Substitutions in a minibinder against a Chloroflexota redoxin domain-containing protein

The starting design, a helical minibinder of 91 residues, rests its third and fifth helices against a helix of the target, a redoxin domain-containing protein from Chloroflexota.

Target: MELTPKLPLHKIVPLFTLPDKHGEPLNLAKQRGRNHLALLIFGPDIQPRAYLQELAASAEAWKQLPARGLVVVPDEDSAGALGSLPFSVLIDGAGRVRNQFLPAGAVAGVFALDRYGDLYHQWLVSNAAALPSATEIDGWLQAISMQCSI

Starting design: SIIERLSKAALKGDKKAFEELKKEAKISKPDLQIYAYFAWRARNAGNLELALFLYKALVENYKKSDDKKRYKKLAKKAKEYVKEVEEEMKQ

In silico complex, binder last:
Amino acid sequence: MELTPKLPLHKIVPLFTLPDKHGEPLNLAKQRGRNHLALLIFGPDIQPRAYLQELAASAEAWKQLPARGLVVVPDEDSAGALGSLPFSVLIDGAGRVRNQFLPAGAVAGVFALDRYGDLYHQWLVSNAAALPSATEIDGWLQAISMQCSI
Amino acid sequence: SIIERLSKAALKGDKKAFEELKKEAKISKPDLQIYAYFAWRARNAGNLELALFLYKALVENYKKSDDKKRYKKLAKKAKEYVKEVEEEMKQ
Repeated sequence: MELTPKLPLHKIVPLFTLPDKHGEPLNLAKQRGRNHLALLIFGPDIQPRAYLQELAASAEAWKQLPARGLVVVPDEDSAGALGSLPFSVLIDGAGRVRNQFLPAGAVAGVFALDRYGDLYHQWLVSNAAALPSATEIDGWLQAISMQCSI
Repeated sequence: SIIERLSKAALKGDKKAFEELKKEAKISKPDLQIYAYFAWRARNAGNLELALFLYKALVENYKKSDDKKRYKKLAKKAKEYVKEVEEEMKQ
């Protein structure tokens, strides 16, 4: 089943501010300029822990691009279940961010962004088996790094 | 897009998909990042022939692009990578 994207490629994604596990706000707009981003957004109908642990092995290599991971989960219990990860973990309790990014039918999405927030590629999935591999994400971050060096 | 579908198949070793990709790359106008992505994937997997083709296809399609400003740096890096992959193939 093909999911219809809400967000256009080559445009800046919606900006947001969300709390991390400690209640500290992270403002996406203030992240601009230093790192490309793998933005990973999970709804309540998927358990992302195993997937994110698999991706954690890539986090060090992403620093060389430079790039980093930013994870959005629906509540504090979901964030707590993730354990320690080399990614920023943000809590979208009201669901506003996932509703801006995910179409109906999607349980998660992965968004490859340059350091200015422009969307180069997105994976929208209705089940965990369709989530992109670390290599697929690496490839898009590499392609972004080739084009966006300023 | 057809370039994306054929490139995915070629990455998995589908030789017929690679031959069709050679034809479609001459007439399709996909987003040039697609060539960069699959070229890197091919190079990372050790498929230097596919990687070389995809980097060269990026450069050729850049010459025809209506958005050269957007892709100028991408094409410059692709030209550098063509030379690197050619050297890797000699080893």

Binder helix 3 covers the target from T135 to Q147, helix 5 gathers around target M146 and Q147, and a binder loop reaches target H10. All structures and binding outcomes here are predictions, with no experiment behind them. Each candidate is compared with the baseline, the best design so far. Substitutions are always in the binder, and the residues they contact are the target's.

Problem: What follows from E to G at position 4, Y to F at 37 and R to L at 70? E4 grazes H121, Y37 lies against E136, G139 and W140, and R70 touches H10 while its backbone hydrogen-bonds to Q147.

Solution: The set is predicted to diminish binding greatly, and no reliable pose emerges. Glycine may loosen helix 1, but the substitutions cannot be judged separately.

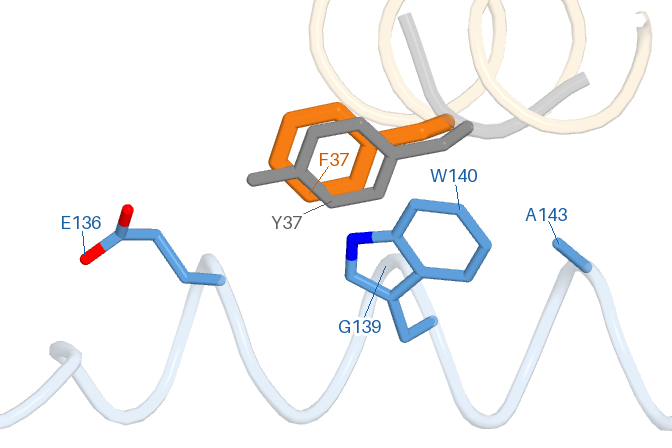
Y to F at position 37 near target E136, G139 and W140, with the old side chain gray, the new one orange and target residues blue. Here and below, any dashes link polar atoms that lie close in one sampled model; only those that persist from model to model count as bonds in the text.

Problem: Helix 5 takes Y to K at position 71, K to Q at 73 and Y to E at 81. Y71 rests on Q147, K73 skims M146, Q147, S149 and I150, and Y81 covers M146. How does binding respond?

Solution: This candidate is computed to be unfavorable. K71 hydrogen-bonds to Q147 and Q73 meets Q147 and S149, but E81 makes no lasting contact. Binder A36 also leaves M146, while Q33 loses its packing and R70 its backbone bond with Q147. The new polar contacts probably cannot repay uncovering the methionine.

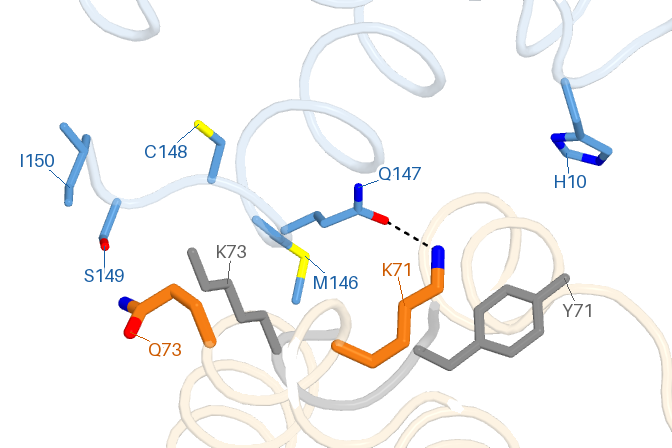
K to Q at position 73 and Y to K at 71, near target M146, Q147 and S149.

Problem: W40 spans D138, G139 and Q142, and R70 touches H10 and Q147. What about W to Y at position 40 with R to E at 70?

Solution: Predicted binding weakens sharply. Y40 keeps the same partners, and E70 keeps the backbone bond to Q147 but loses H10. The smaller ring or the lost histidine contact could be responsible.

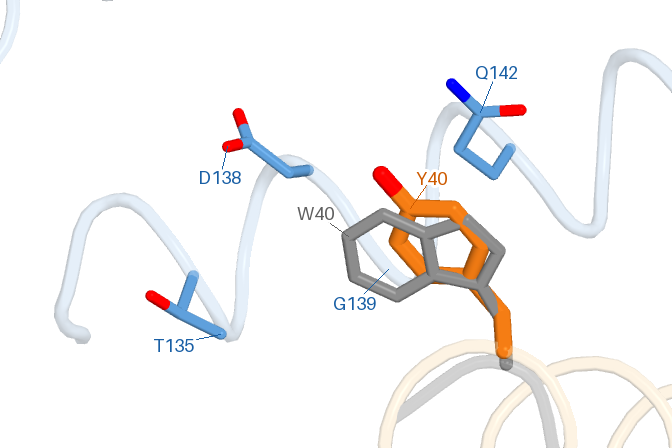
W to Y at position 40, beside target D138, G139 and Q142.

Problem: Loop residue D31 hydrogen-bonds to H10, A78 barely reaches M146, and Y81 lies on it. What comes of D to E at position 31, A to M at 78 and Y to R at 81?

Solution: The result is computed to be highly unfavorable, with no dependable placement. Longer side chains might crowd M146 or overshoot H10.

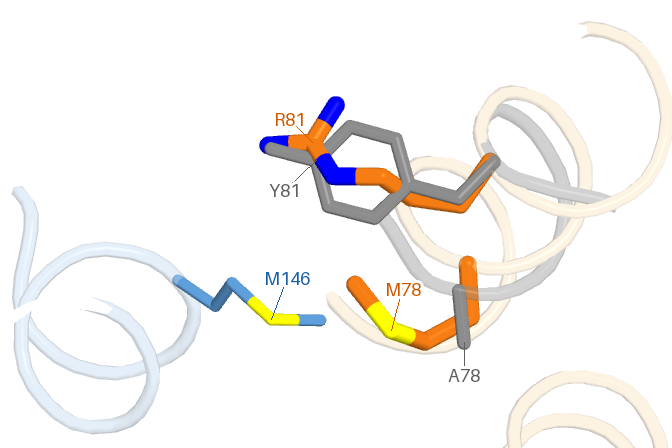
A to M at position 78 and Y to R at 81, overlaid on the baseline pose near target M146.

Problem: Consider Y to D at position 37, R to G at 41 and L to V at 74. Y37 covers E136, G139 and W140, R41 touches T135, and L74 meets M146 and Q147. What is expected?

Solution: Binding is predicted to diminish steeply, leaving the pose uncertain. Aspartate may be repelled by target E136, and glycine and valine both suit helices less well than the residues they replace.

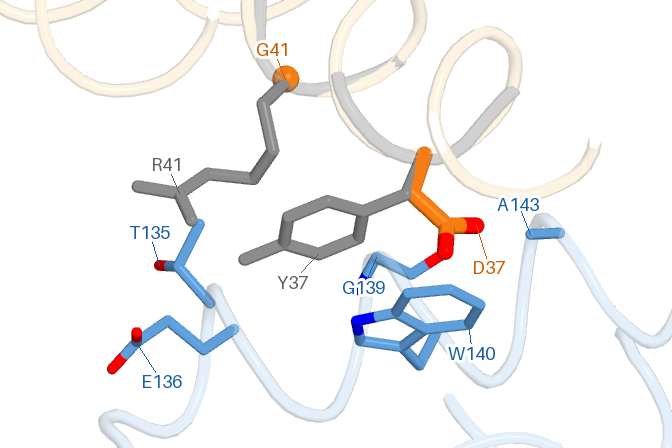
Y to D at position 37 and R to G at 41, overlaid on the baseline pose near target T135, E136 and W140.

Problem: Y55, in helix 4, brushes M146, while L74 and Y81 press against it. How do Y to N at position 55, L to I at 74 and Y to H at 81 fare?

Solution: Together they are predicted to weaken binding severely, and no trustworthy complex forms. All three reshape the nonpolar surroundings of M146, which may tolerate added polarity poorly.

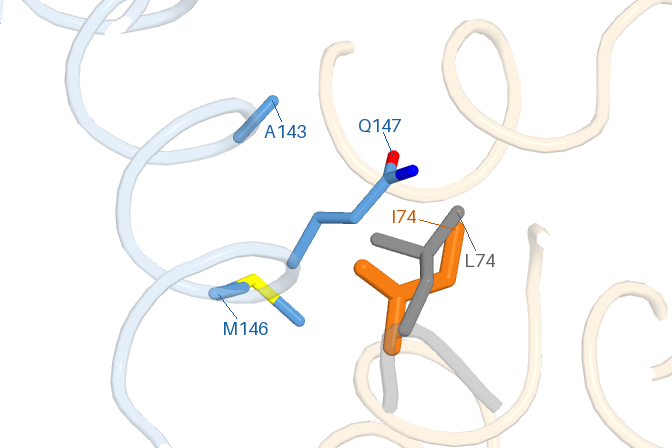
L to I at position 74, near target A143, M146 and Q147.

Problem: What happens with Y to R at position 37, K to Y at 73 and L to K at 74? Y37 lies over E136, G139 and W140, K73 skims the target's tail, and L74 contacts M146 and Q147.

Solution: The combination is computed to be very unfavorable, without a settled pose. A charge in place of leucine beside M146 is one plausible cause.

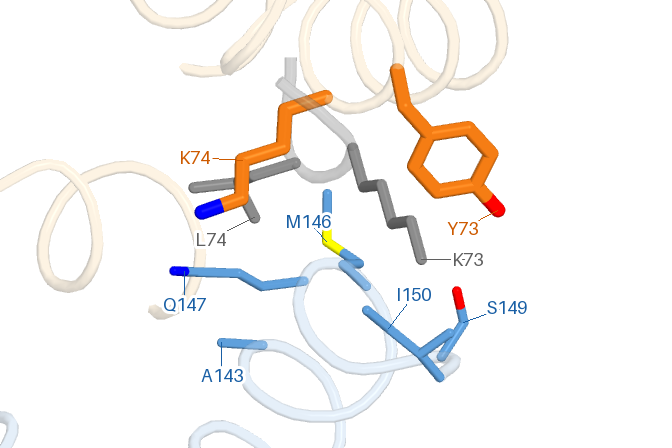
L to K at position 74 and K to Y at 73, overlaid on the baseline pose near target M146, Q147 and I150.

Problem: E4 grazes H121, N44 grazes T135, and E86 has no stable partner. What results from E to Y at position 4, N to K at 44 and E to K at 86?

Solution: These are predicted to strengthen binding, and the candidate becomes the baseline. Y4 settles against H121, while neither lysine holds a target contact. The added aromatic surface is the likeliest reason, though the shift toward positive charge could contribute.

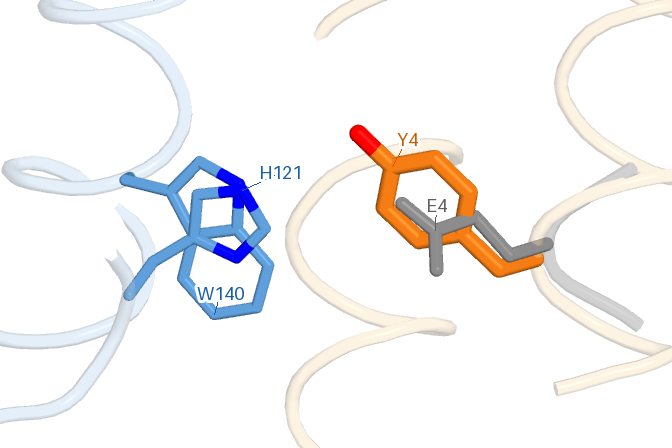
E to Y at position 4, near target H121 and W140.

Problem: Y37 still covers E136, G139 and W140, and A78 is at the edge of M146. What do Y to D at position 37 and A to V at 78 do?

Solution: A large loss of binding is predicted, with no clear docking. Again, aspartate may be ill suited to the neighborhood of an acid and a tryptophan, though valine could also disturb helix 5.

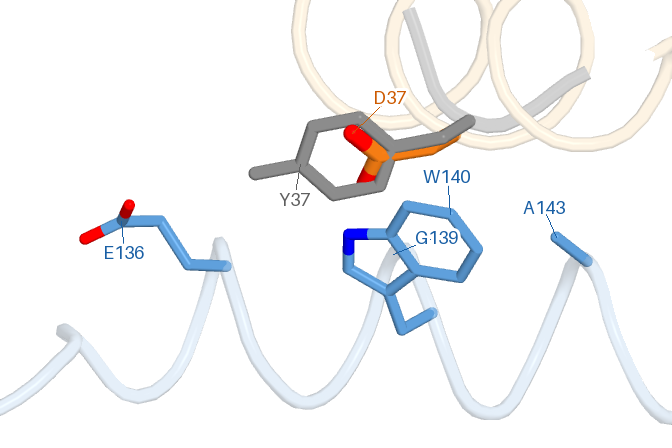
Y to D at position 37, near target E136, G139 and W140.

Problem: How does helix 3 take Y to L at position 37 and R to K at 41, where tyrosine meets E136, G139 and W140 and arginine meets T135?

Solution: The pair is computed to be strongly unfavorable. Both are fairly conservative, and without a credible pose the contacts offer no explanation.

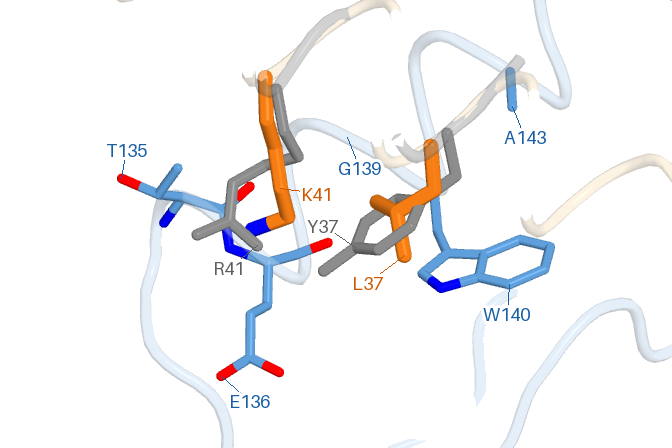
Y to L at position 37 and R to K at 41, near target T135, E136 and W140.

Problem: D31 hydrogen-bonds to H10, while Q33 lies on Y120 and W140 and hydrogen-bonds to Q147. What is the effect of D to H at position 31 and Q to F at 33?

Solution: The pair is predicted to boost binding and joins the baseline. H31 keeps the bond to H10 and also leans on it. F33 nestles among Y120, A143, I144 and Q147, although binder R70 and L74 lose their hold on Q147. This largely nonpolar patch probably suits a phenyl ring better than an amide.

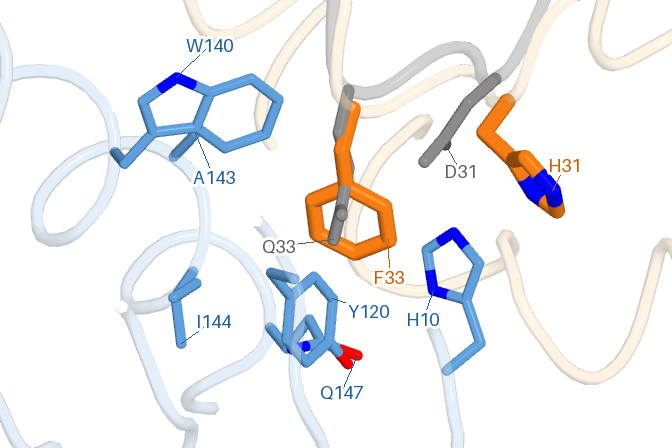
Q to F at position 33 and D to H at 31, near target H10, Y120, A143 and I144.

Problem: Now take H to D at position 31, Y to A at 37 and R to L at 70. H31 bonds to and touches H10, Y37 covers E136, G139 and W140, and R70 only brushes H10. Which way does binding move?

Solution: The trio is computed to be favorable and is carried forward. D31 keeps both interactions with H10, L70 rests on H10, and A37 touches G139 and W140. Elsewhere in the binder, Y4 reaches W140, F33 reaches H10, and K8 forms a salt bridge with E136. Removing the bulky tyrosine may let helix 1 approach. L70 also appeared in the first candidate, so its value may depend on its neighbors.

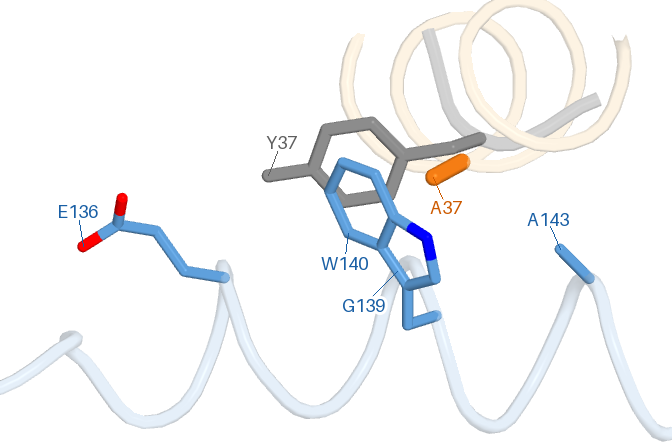
Y to A at position 37, near target E136, G139 and W140.

Problem: D31 holds H10, and K77 and Y81 flank M146. What about D to N at position 31, K to V at 77 and Y to H at 81?

Solution: They are predicted to diminish binding drastically, with no firm pose. Losing the charge beside H10 or thinning the cover over M146 could matter.

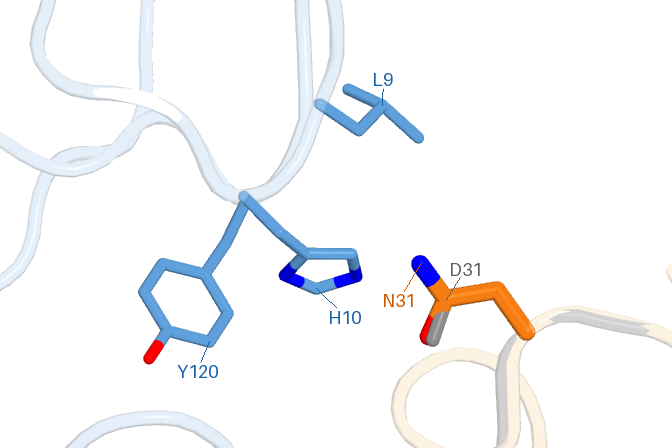
D to N at position 31, overlaid on the baseline pose near target L9, H10 and Y120.

Problem: D31 bonds to H10, F33 sits among H10, Y120, A143 and Q147, and K73 touches Q147. What follows from D to T at position 31, F to W at 33 and K to H at 73?

Solution: Computed binding weakens markedly, and placement becomes unreliable. Tryptophan may overfill the site, or threonine may miss H10.

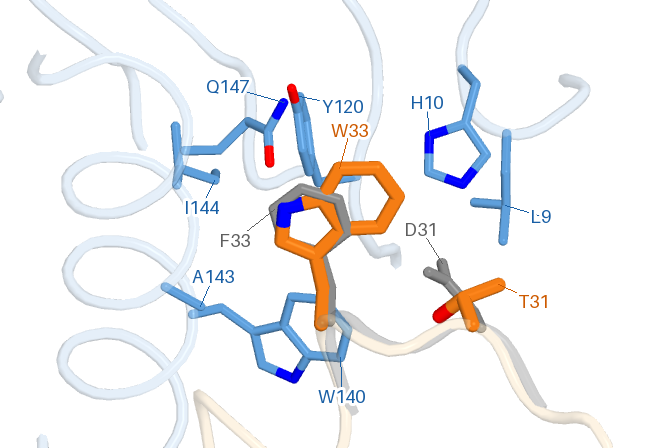
F to W at position 33 and D to T at 31, near target H10, Y120 and A143.

Problem: With D31 bonded to H10 and A78 skimming M146, how do D to V at position 31 and A to M at 78 perform?

Solution: The prediction is deeply unfavorable and gives no convincing pose. Valine's side chain cannot hydrogen-bond to H10, and methionine may crowd the binder's helices.

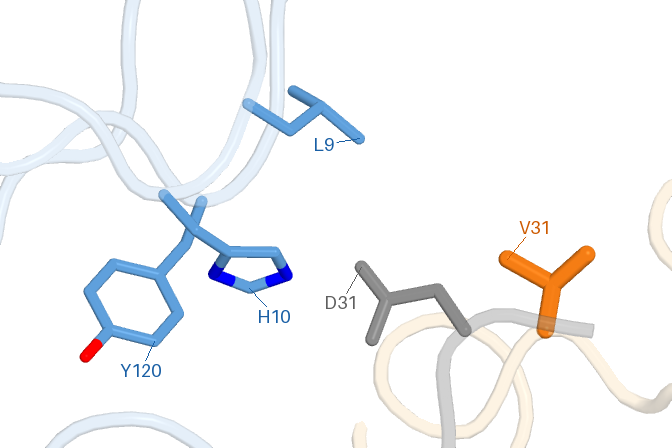
D to V at position 31, overlaid on the baseline pose near target L9, H10 and Y120.

Problem: Y4 lies against H121 and W140, A37 against G139 and W140, and Y81 against M146. What comes of Y to E at position 4, A to S at 37 and Y to W at 81?

Solution: This is predicted to weaken binding greatly, with no secure pose. Stripping a ring from W140 while placing a hydroxyl beside it may be costly, though W81 could share the blame.

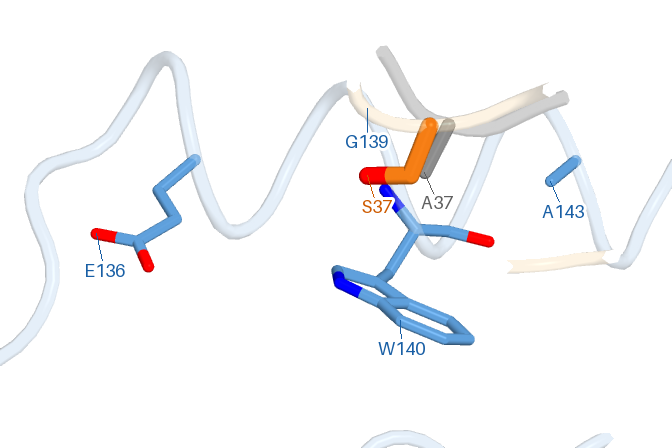
A to S at position 37, near target E136, G139 and W140.

The best design is the twelfth candidate, with a confidently modelled interface and predicted binding far better than at the start. It carries E to Y at position 4, Q to F at 33, Y to A at 37, N to K at 44, R to L at 70 and E to K at 86.

Final design: SIIYRLSKAALKGDKKAFEELKKEAKISKPDLFIYAAFAWRARKAGNLELALFLYKALVENYKKSDDKKLYKKLAKKAKEYVKEVKEEMKQ

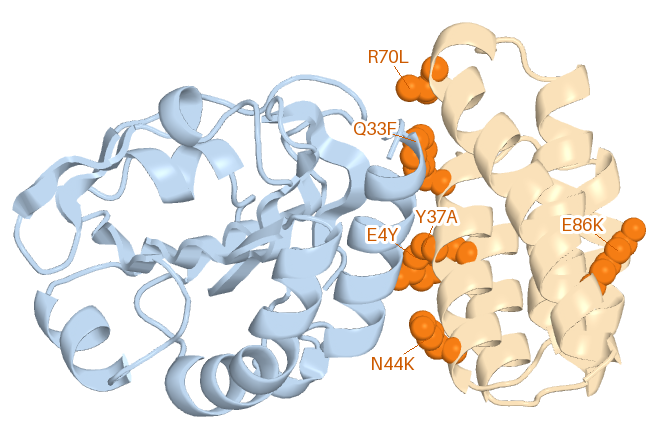
The final complex, with the target pale blue, the binder pale orange and side chains that differ from the start as orange spheres.

The predictions favor nonpolar cover of the target's helix, with polar anchors at its edges. On the binder, that means tyrosine at 4 against target H121 and W140, phenylalanine at 33 by Y120 and A143, and W40 over G139. A small alanine at 37 suits this arrangement, with F38 on W140, R41 along T135 and E136, and K8 paired with E136. Target H10 takes aspartate or histidine at 31, with leucine at 70 alongside, and M146 is best enclosed by binder A36, L74, K77 and Y81.

The predictions disfavor candidates with aspartate at 37, larger residues at 78, replacements at 74 or 81, or glutamate, asparagine, threonine or valine at 31. Since every substitution came with others, these preferences are inferences from combinations.